Interviewer: The target is an NlpC/P60 domain-containing protein from Sphingomonadales, possibly just one domain of it.

Target sequence: MAPHDGTIGHAIAAAAARLLGARFRLHGRNPATGLDCVGVVACAFAGAGISLELPQGYHLRNASISGFVRMIEGSALRQAATPIKPGDVILVVPGPAQHHLLVAENGQSFIHAHASLRKVVRATGALPWPIDMIWRFDRKFEPKEIRTWRR

Starting minibinder: MSRLDEIRLQAQELDEEMAEFLEEIDDRVDENEDNEELNELMDEFDEASMYYYSLFYDIISTGNDADEYVEELDEDRERVEEAIEEIEEFLA

Here is the predicted structure of the unmutated complex.
Amino acid sequence: MAPHDGTIGHAIAAAAARLLGARFRLHGRNPATGLDCVGVVACAFAGAGISLELPQGYHLRNASISGFVRMIEGSALRQAATPIKPGDVILVVPGPAQHHLLVAENGQSFIHAHASLRKVVRATGALPWPIDMIWRFDRKFEPKEIRTWRR
Amino acid sequence: MSRLDEIRLQAQELDEEMAEFLEEIDDRVDENEDNEELNELMDEFDEASMYYYSLFYDIISTGNDADEYVEELDEDRERVEEAIEEIEEFLA
Repeated sequence: MAPHDGTIGHAIAAAAARLLGARFRLHGRNPATGLDCVGVVACAFAGAGISLELPQGYHLRNASISGFVRMIEGSALRQAATPIKPGDVILVVPGPAQHHLLVAENGQSFIHAHASLRKVVRATGALPWPIDMIWRFDRKFEPKEIRTWRR
Repeated sequence: MSRLDEIRLQAQELDEEMAEFLEEIDDRVDENEDNEELNELMDEFDEASMYYYSLFYDIISTGNDADEYVEELDEDRERVEEAIEEIEEFLA
């Protein structure tokens, strides 16, 4: 069958959209009690049937961002280029040592945990922050046993 | 100078202060990764910074510079500056 790139990405995006209105909570990983930006990514992927092992309690500082990137790159996510596609995980840099994550619905719509609004929201249009990295799910990097089972 | 221009200028000044601070302490933080008290101070710095930038970009993107929001932004900035001072005192 054709690669699942567009289908799985849409499932991730749809799962992210179901998180809209969840409360913001720093270090939060449960939509019932609150999510931060890492929690939104983890829950969006879980809702699409993909388990990501992301660091617990991590902050997106210079030192912790490299550990976070290693965890992401140890998964089935790989760096991707524009154009942004549904399900892409976007890393932006709002300020010095400030990193923030969004899940793309498409190139003009993003789901993220908004700290000052205290909830998960949809951002539409061009992002106001410089994009540092884009990651995209690539099935060929899933563990071999899982890929065989899922065929 | 418009209120939004003043907010942008204050953000630029904070960006420069934070960048200098982080460069100054980078090795000390790396050498002290296991220090629980320093980690708590850095967490406060990260949290304060996150709230500041989240509100700053909300104000800039909407153009809504009502007094209530500007006052909250000033409080967030002060929280960031206090967090910096506490870390510098700890490392002194």

Designer: Every structure and every outcome discussed here comes from computational prediction, with nothing measured.

Interviewer: The first round takes the binder's Asp15 to Asn. How does that change binding?

Designer: It is predicted to leave binding about as it is. Position 15, in the binder's first helix, rests against the target's Pro96, and Asn does the same. The two side chains are similar in size, so the contact seems not to need the charge. The starting sequence remains the working design.

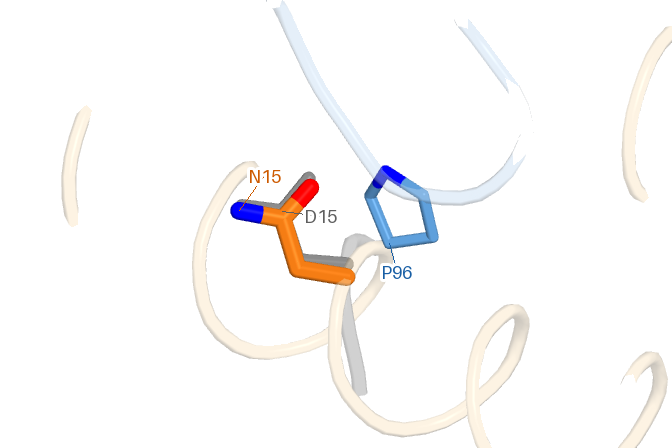
Asp15 to Asn beside the target's Pro96, with the old side chain in gray, the new one in orange and target residues in blue. These views use one predicted model apiece and draw its polar contacts as dashes; the description keeps to bonds found in a majority of the models.

Interviewer: Suppose Glu47 to Ser and Tyr57 to Ile are introduced together. What happens?

Designer: Predicted binding weakens sharply. Both sit in the second helix. Glu47 lies against the target's Leu26, while Tyr57 hydrogen-bonds to the backbone of the target's Pro94 and contacts Pro94, Pro128 and Trp129. Ile has neither a ring nor a hydrogen-bond donor in its side chain, but the variant has no reliable placement, and the loss can't be assigned to either substitution. Both are dropped.

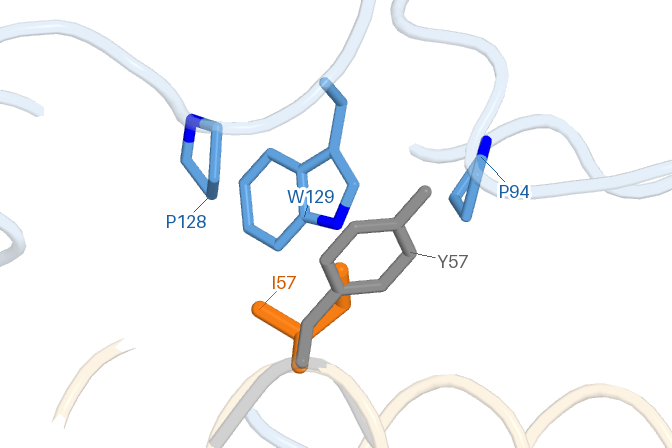
Tyr57 to Ile, with the variant laid onto the earlier design's pose, near the target's Pro94, Pro128 and Trp129.

Interviewer: Is the Ser54 to Ala variant going to bind worse?

Designer: Yes, the prediction is worse. From the second helix, Ser54 hydrogen-bonds to the target's His114 and Ser116, including the Ser116 backbone. Ala removes the hydroxyl, and the binding arrangement becomes uncertain. I infer that this small polar group helps locate the helix, so Ser stays.

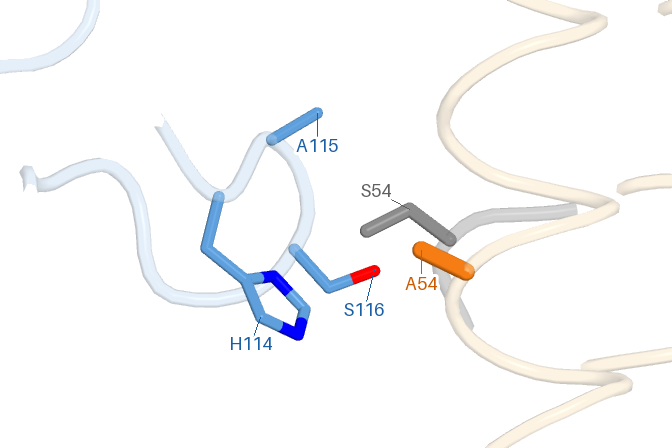
Ser54 to Ala beside the target's His114, Ala115 and Ser116.

Interviewer: Briefly, what does Glu47 to Asp do to binding?

Designer: It erodes predicted binding severely. Asp keeps the charge but is one carbon shorter, and no dependable complex emerges. It may bring its charge awkwardly close to the target's greasy Leu26, and it also favors helices less than Glu does. Both ideas are conjecture, and the substitution is discarded.

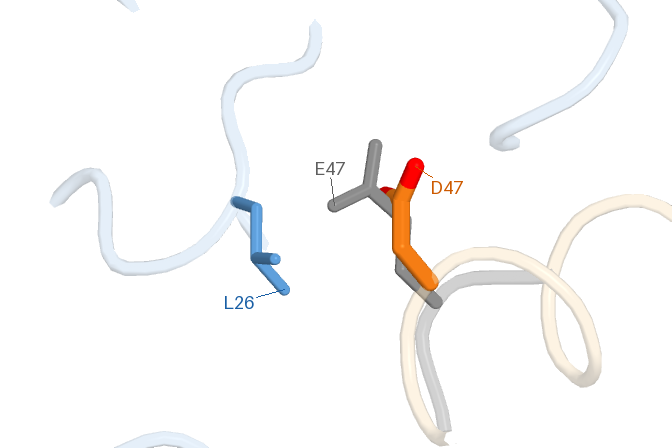
Glu47 to Asp next to the target's Leu26.

Interviewer: What if Tyr53 goes to Arg?

Designer: Binding would be expected to weaken. Tyr53, in the second helix, lies across a target loop, touching Pro94, Gly95, Pro96 and Gln98. A flat ring suits prolines and the exposed backbone at a glycine, and a flexible, charged Arg presumably covers them less well. The model can't place this variant with confidence, and Tyr stays.

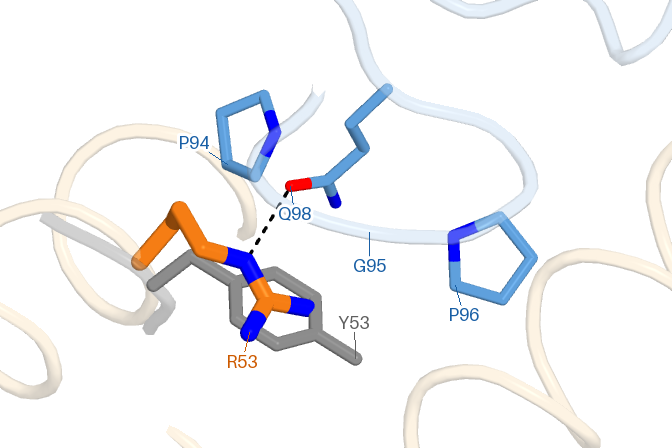
Tyr53 to Arg by the target's Pro94, Gly95, Pro96 and Gln98.

Interviewer: Does a variant with Tyr53 to Trp and Tyr57 to Phe bind worse?

Designer: Yes, far worse in the prediction, with no trustworthy placement. Both positions remain aromatic, but Trp53 asks for more room along the target's loop, and Phe57 lacks the hydroxyl that can bond to the target's Pro94 backbone. Either or both could be responsible, and neither is kept.

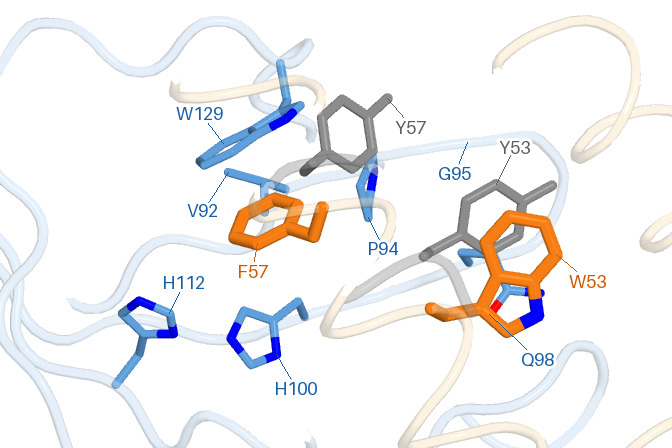
Tyr53 to Trp and Tyr57 to Phe among the target's Val92, Pro94, Gly95, Gln98, His100, His112 and Trp129.

Interviewer: How does Met42 to Gln affect binding?

Designer: Predicted binding stays about level. Met42, in the second helix, leans on the target's Arg61, whereas Gln leans on His59. The binder's Asp43 and Asp58 gain hydrogen bonds to the target's His27 and His114, respectively. Meanwhile, the binder's Asp46 loses its salt bridge to Arg61, and Tyr53 loses touch with Pro96. These changes appear to cancel, and the working design keeps Met.

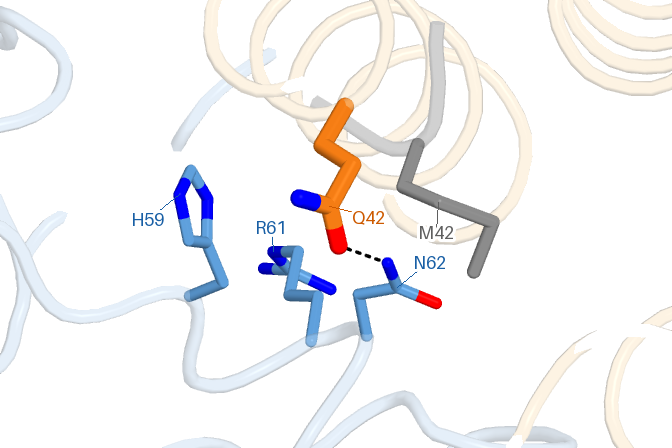
Met42 to Gln near the target's His59, Arg61 and Asn62.

Interviewer: Suppose the binder gets Ser49 to Gln along with Tyr57 to Glu.

Designer: Its predicted binding would weaken. Ser49, also in the second helix, touches the target's Gln98, and Gln needs more space there. Glu57 puts a negative charge where a ring met the target's prolines and Trp129. Both are plausible costs, but the pair can't be separated and the modelled arrangement is unreliable. Neither goes forward.

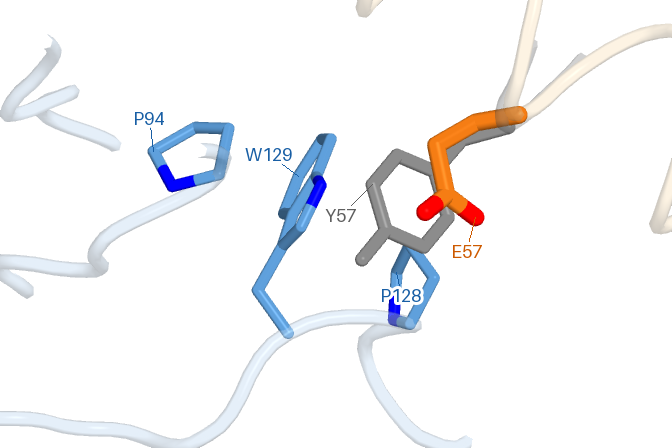
Tyr57 to Glu facing the target's Pro94, Pro128 and Trp129.

Interviewer: Is Tyr57 to Leu, on its own, going to bind worse?

Designer: Yes, predicted binding is much worse, and the binder has no convincing position on the target. This time position 57 is isolated. Leu is hydrophobic, yet that is apparently not enough for the target's Pro94, Pro128 and Trp129. The site seems to want a broad ring, a hydrogen-bond donor, or both. Leu is rejected.

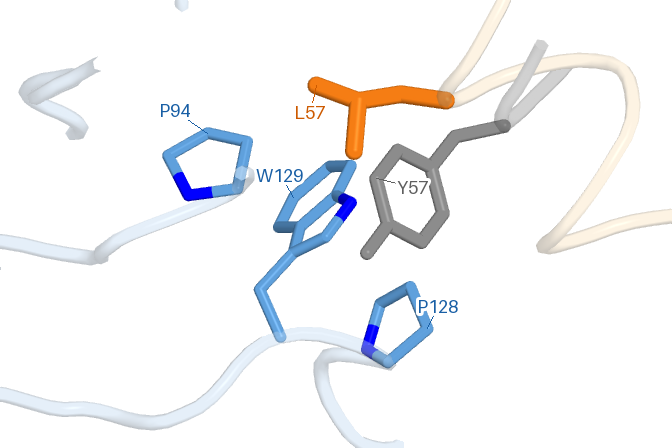
Tyr57 to Leu facing the target's Pro94, Pro128 and Trp129.

Interviewer: What does Glu47 to Ala do?

Designer: It leaves predicted binding roughly unchanged. Ala gives up the contact with the target's Leu26, while the binder's Asp58 picks up hydrogen bonds to the target's His114 and Ser116. So Glu47 looks dispensable, and the trouble with Asp probably came from something Asp introduces. Ala favors helices, which fits that reading without proving it. The working design is still the starting sequence.

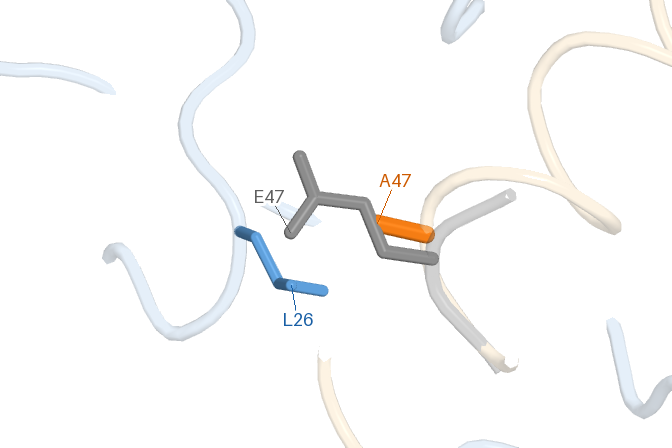
Glu47 to Ala next to the target's Leu26.

Interviewer: What would happen with Leu22 to Met?

Designer: Binding would be expected to improve. Leu22, in the first helix, touches the target's Pro96 and Ala97, and Met keeps only Ala97. The gains are elsewhere: the binder's Asn39 hydrogen-bonds to the target's Arg61, Phe45 meets Ala97, and Asp46 bonds to the backbone of Asn62. The Asp46 salt bridge to Arg61 goes, as does Tyr53's contact with Pro96. Perhaps the unbranched, flexible Met lets the helices settle differently. Met22 enters the working design.

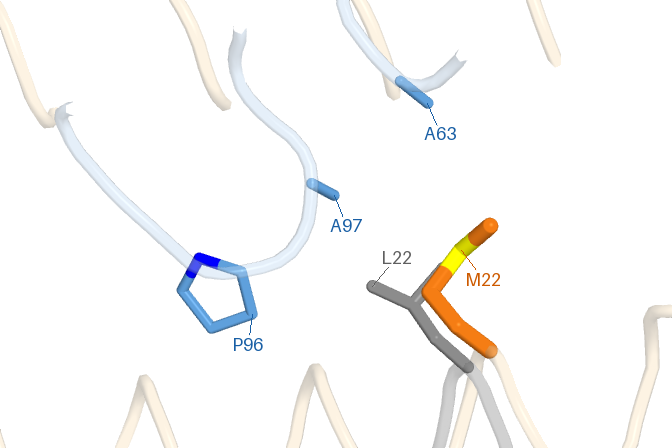
Leu22 to Met near the target's Ala63, Pro96 and Ala97.

Interviewer: On that design, does Tyr57 to Trp bind worse?

Designer: No, it is predicted to bind better. Trp retains the hydrogen bond to the target's Pro94 backbone and the contacts with Pro94, Pro128 and Trp129. Since the partners are the same, they don't explain the gain, though a larger ring may cover them more fully. Like Tyr, Trp combines an aromatic face with a donor, which Ile, Phe, Glu and Leu do not. It is carried forward.

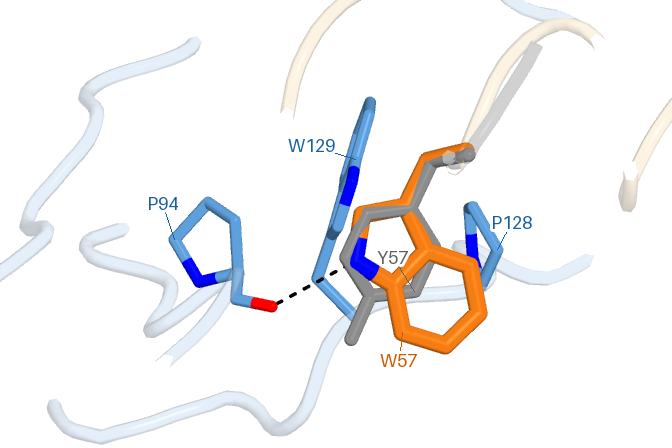
Tyr57 to Trp facing the target's Pro94, Pro128 and Trp129.

Interviewer: How does Met18 to Val change things?

Designer: It boosts predicted binding. Both side chains reach from the first helix to the target's Pro96, but with Val present, the binder's Tyr53 regains its own contact with that proline. The smaller residue may let the loop nestle closer to the helices. Val18 joins Met22 and Trp57 in the working design.

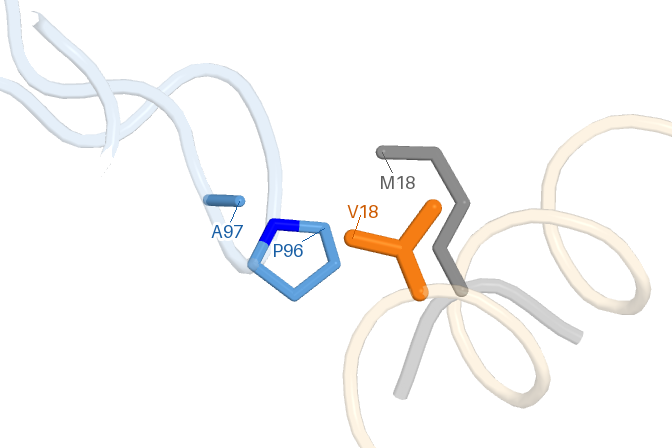
Met18 to Val beside the target's Pro96 and Ala97.

Interviewer: Suppose Glu33 to Asp is combined with Tyr53 to Ile.

Designer: Modelled binding would weaken. Glu33, in a binder loop, has no consistent partner, and Asp there touches the target's His59. Ile53 holds on to the target's Pro94 and Gln98 but loses Gly95 and Pro96. The binder's Asp46 recovers its salt bridge to Arg61, yet loses its packing against Arg61 and Asn62 and its bond to the Asn62 backbone. New contacts from the binder's Met22 to Ala63 and Asp43 to His27 don't make up the difference. I suspect the missing ring, given the Arg53 result, but this pair doesn't isolate it. Both are dropped.

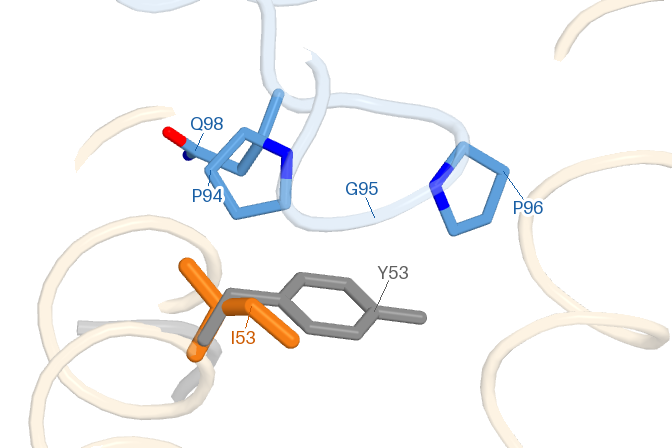
Tyr53 to Ile by the target's Pro94, Gly95, Pro96 and Gln98.

Interviewer: Is a variant with Asp46 to Glu and Met50 to Gln going to bind worse?

Designer: No, better, according to the prediction. Both are in the second helix. Glu46 keeps Asp's contacts with the target's Arg61 and Asn62, including the backbone hydrogen bond, and extends to Leu26, though bonds to Ala63 and Gln98 disappear. Met50 sat against the target's Phe24, Leu26 and Ala115, whereas Gln only grazes that patch.

The binder's Asp43 now meets Leu26 and hydrogen-bonds to His27, while its Glu47 leaves Leu26, Ser49 leaves Gln98, and Ser54 loses its bond to His114. With so much traded, the contacts don't clearly explain the gain, and neither substitution can take the credit alone. Both are kept.

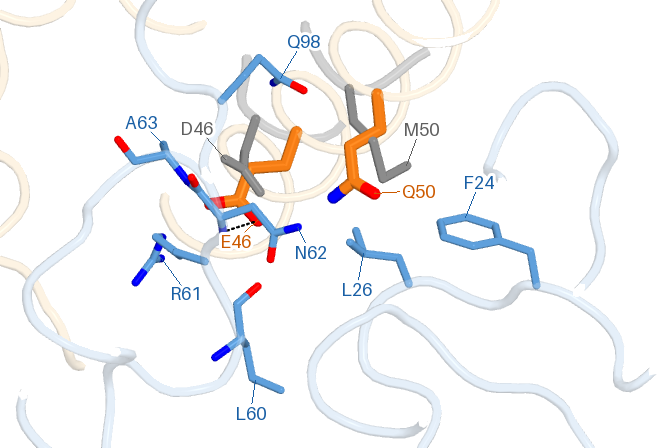
Asp46 to Glu and Met50 to Gln among the target's Phe24, Leu26, Leu60, Arg61, Asn62, Ala63 and Gln98.

Interviewer: Which design comes out best overall?

Designer: The one with Val18, Met22, Glu46, Gln50 and Trp57. It is predicted to bind far better than the start, and its interface is modelled with confidence.

Its sequence: MSRLDEIRLQAQELDEEVAEFMEEIDDRVDENEDNEELNELMDEFEEASQYYYSLFWDIISTGNDADEYVEELDEDRERVEEAIEEIEEFLA

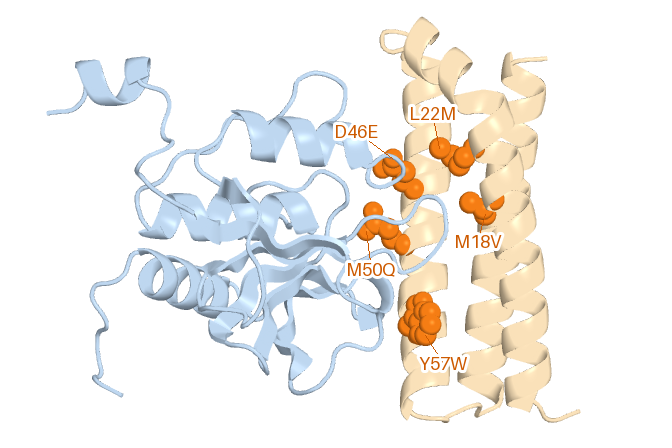
The whole final complex, with the target in pale blue, the binder in pale orange and the side chains that differ from the start as orange spheres.

Interviewer: What does this target want from a binder?

Designer: The predictions favor a second helix anchored at binder positions 53, 54 and 57. They prefer Tyr at 53 along the target's loop around Gly95, and a small hydroxyl at 54 for the Ser116 backbone. At 57 they favor an aromatic residue that can donate a hydrogen bond to Pro94, with Trp ahead of Tyr.

From the first helix, they favor compact Val18 and flexible Met22 against the target's Pro96 and Ala97. Near the target's Leu26, Arg61 and Asn62, they favor Glu46, supported only as a pair with Gln50, while a salt bridge to Arg61 seems optional. Binder positions 15 and 42 tolerate Asn and Gln, and 47 tolerates Ala.

The substitutions to avoid, on these predictions, are Asp at 47, Arg at 53, Ala at 54 and Leu at 57. Trp or Ile at 53, and Ile, Phe or Glu at 57, are also suspect, though each appears only alongside another change.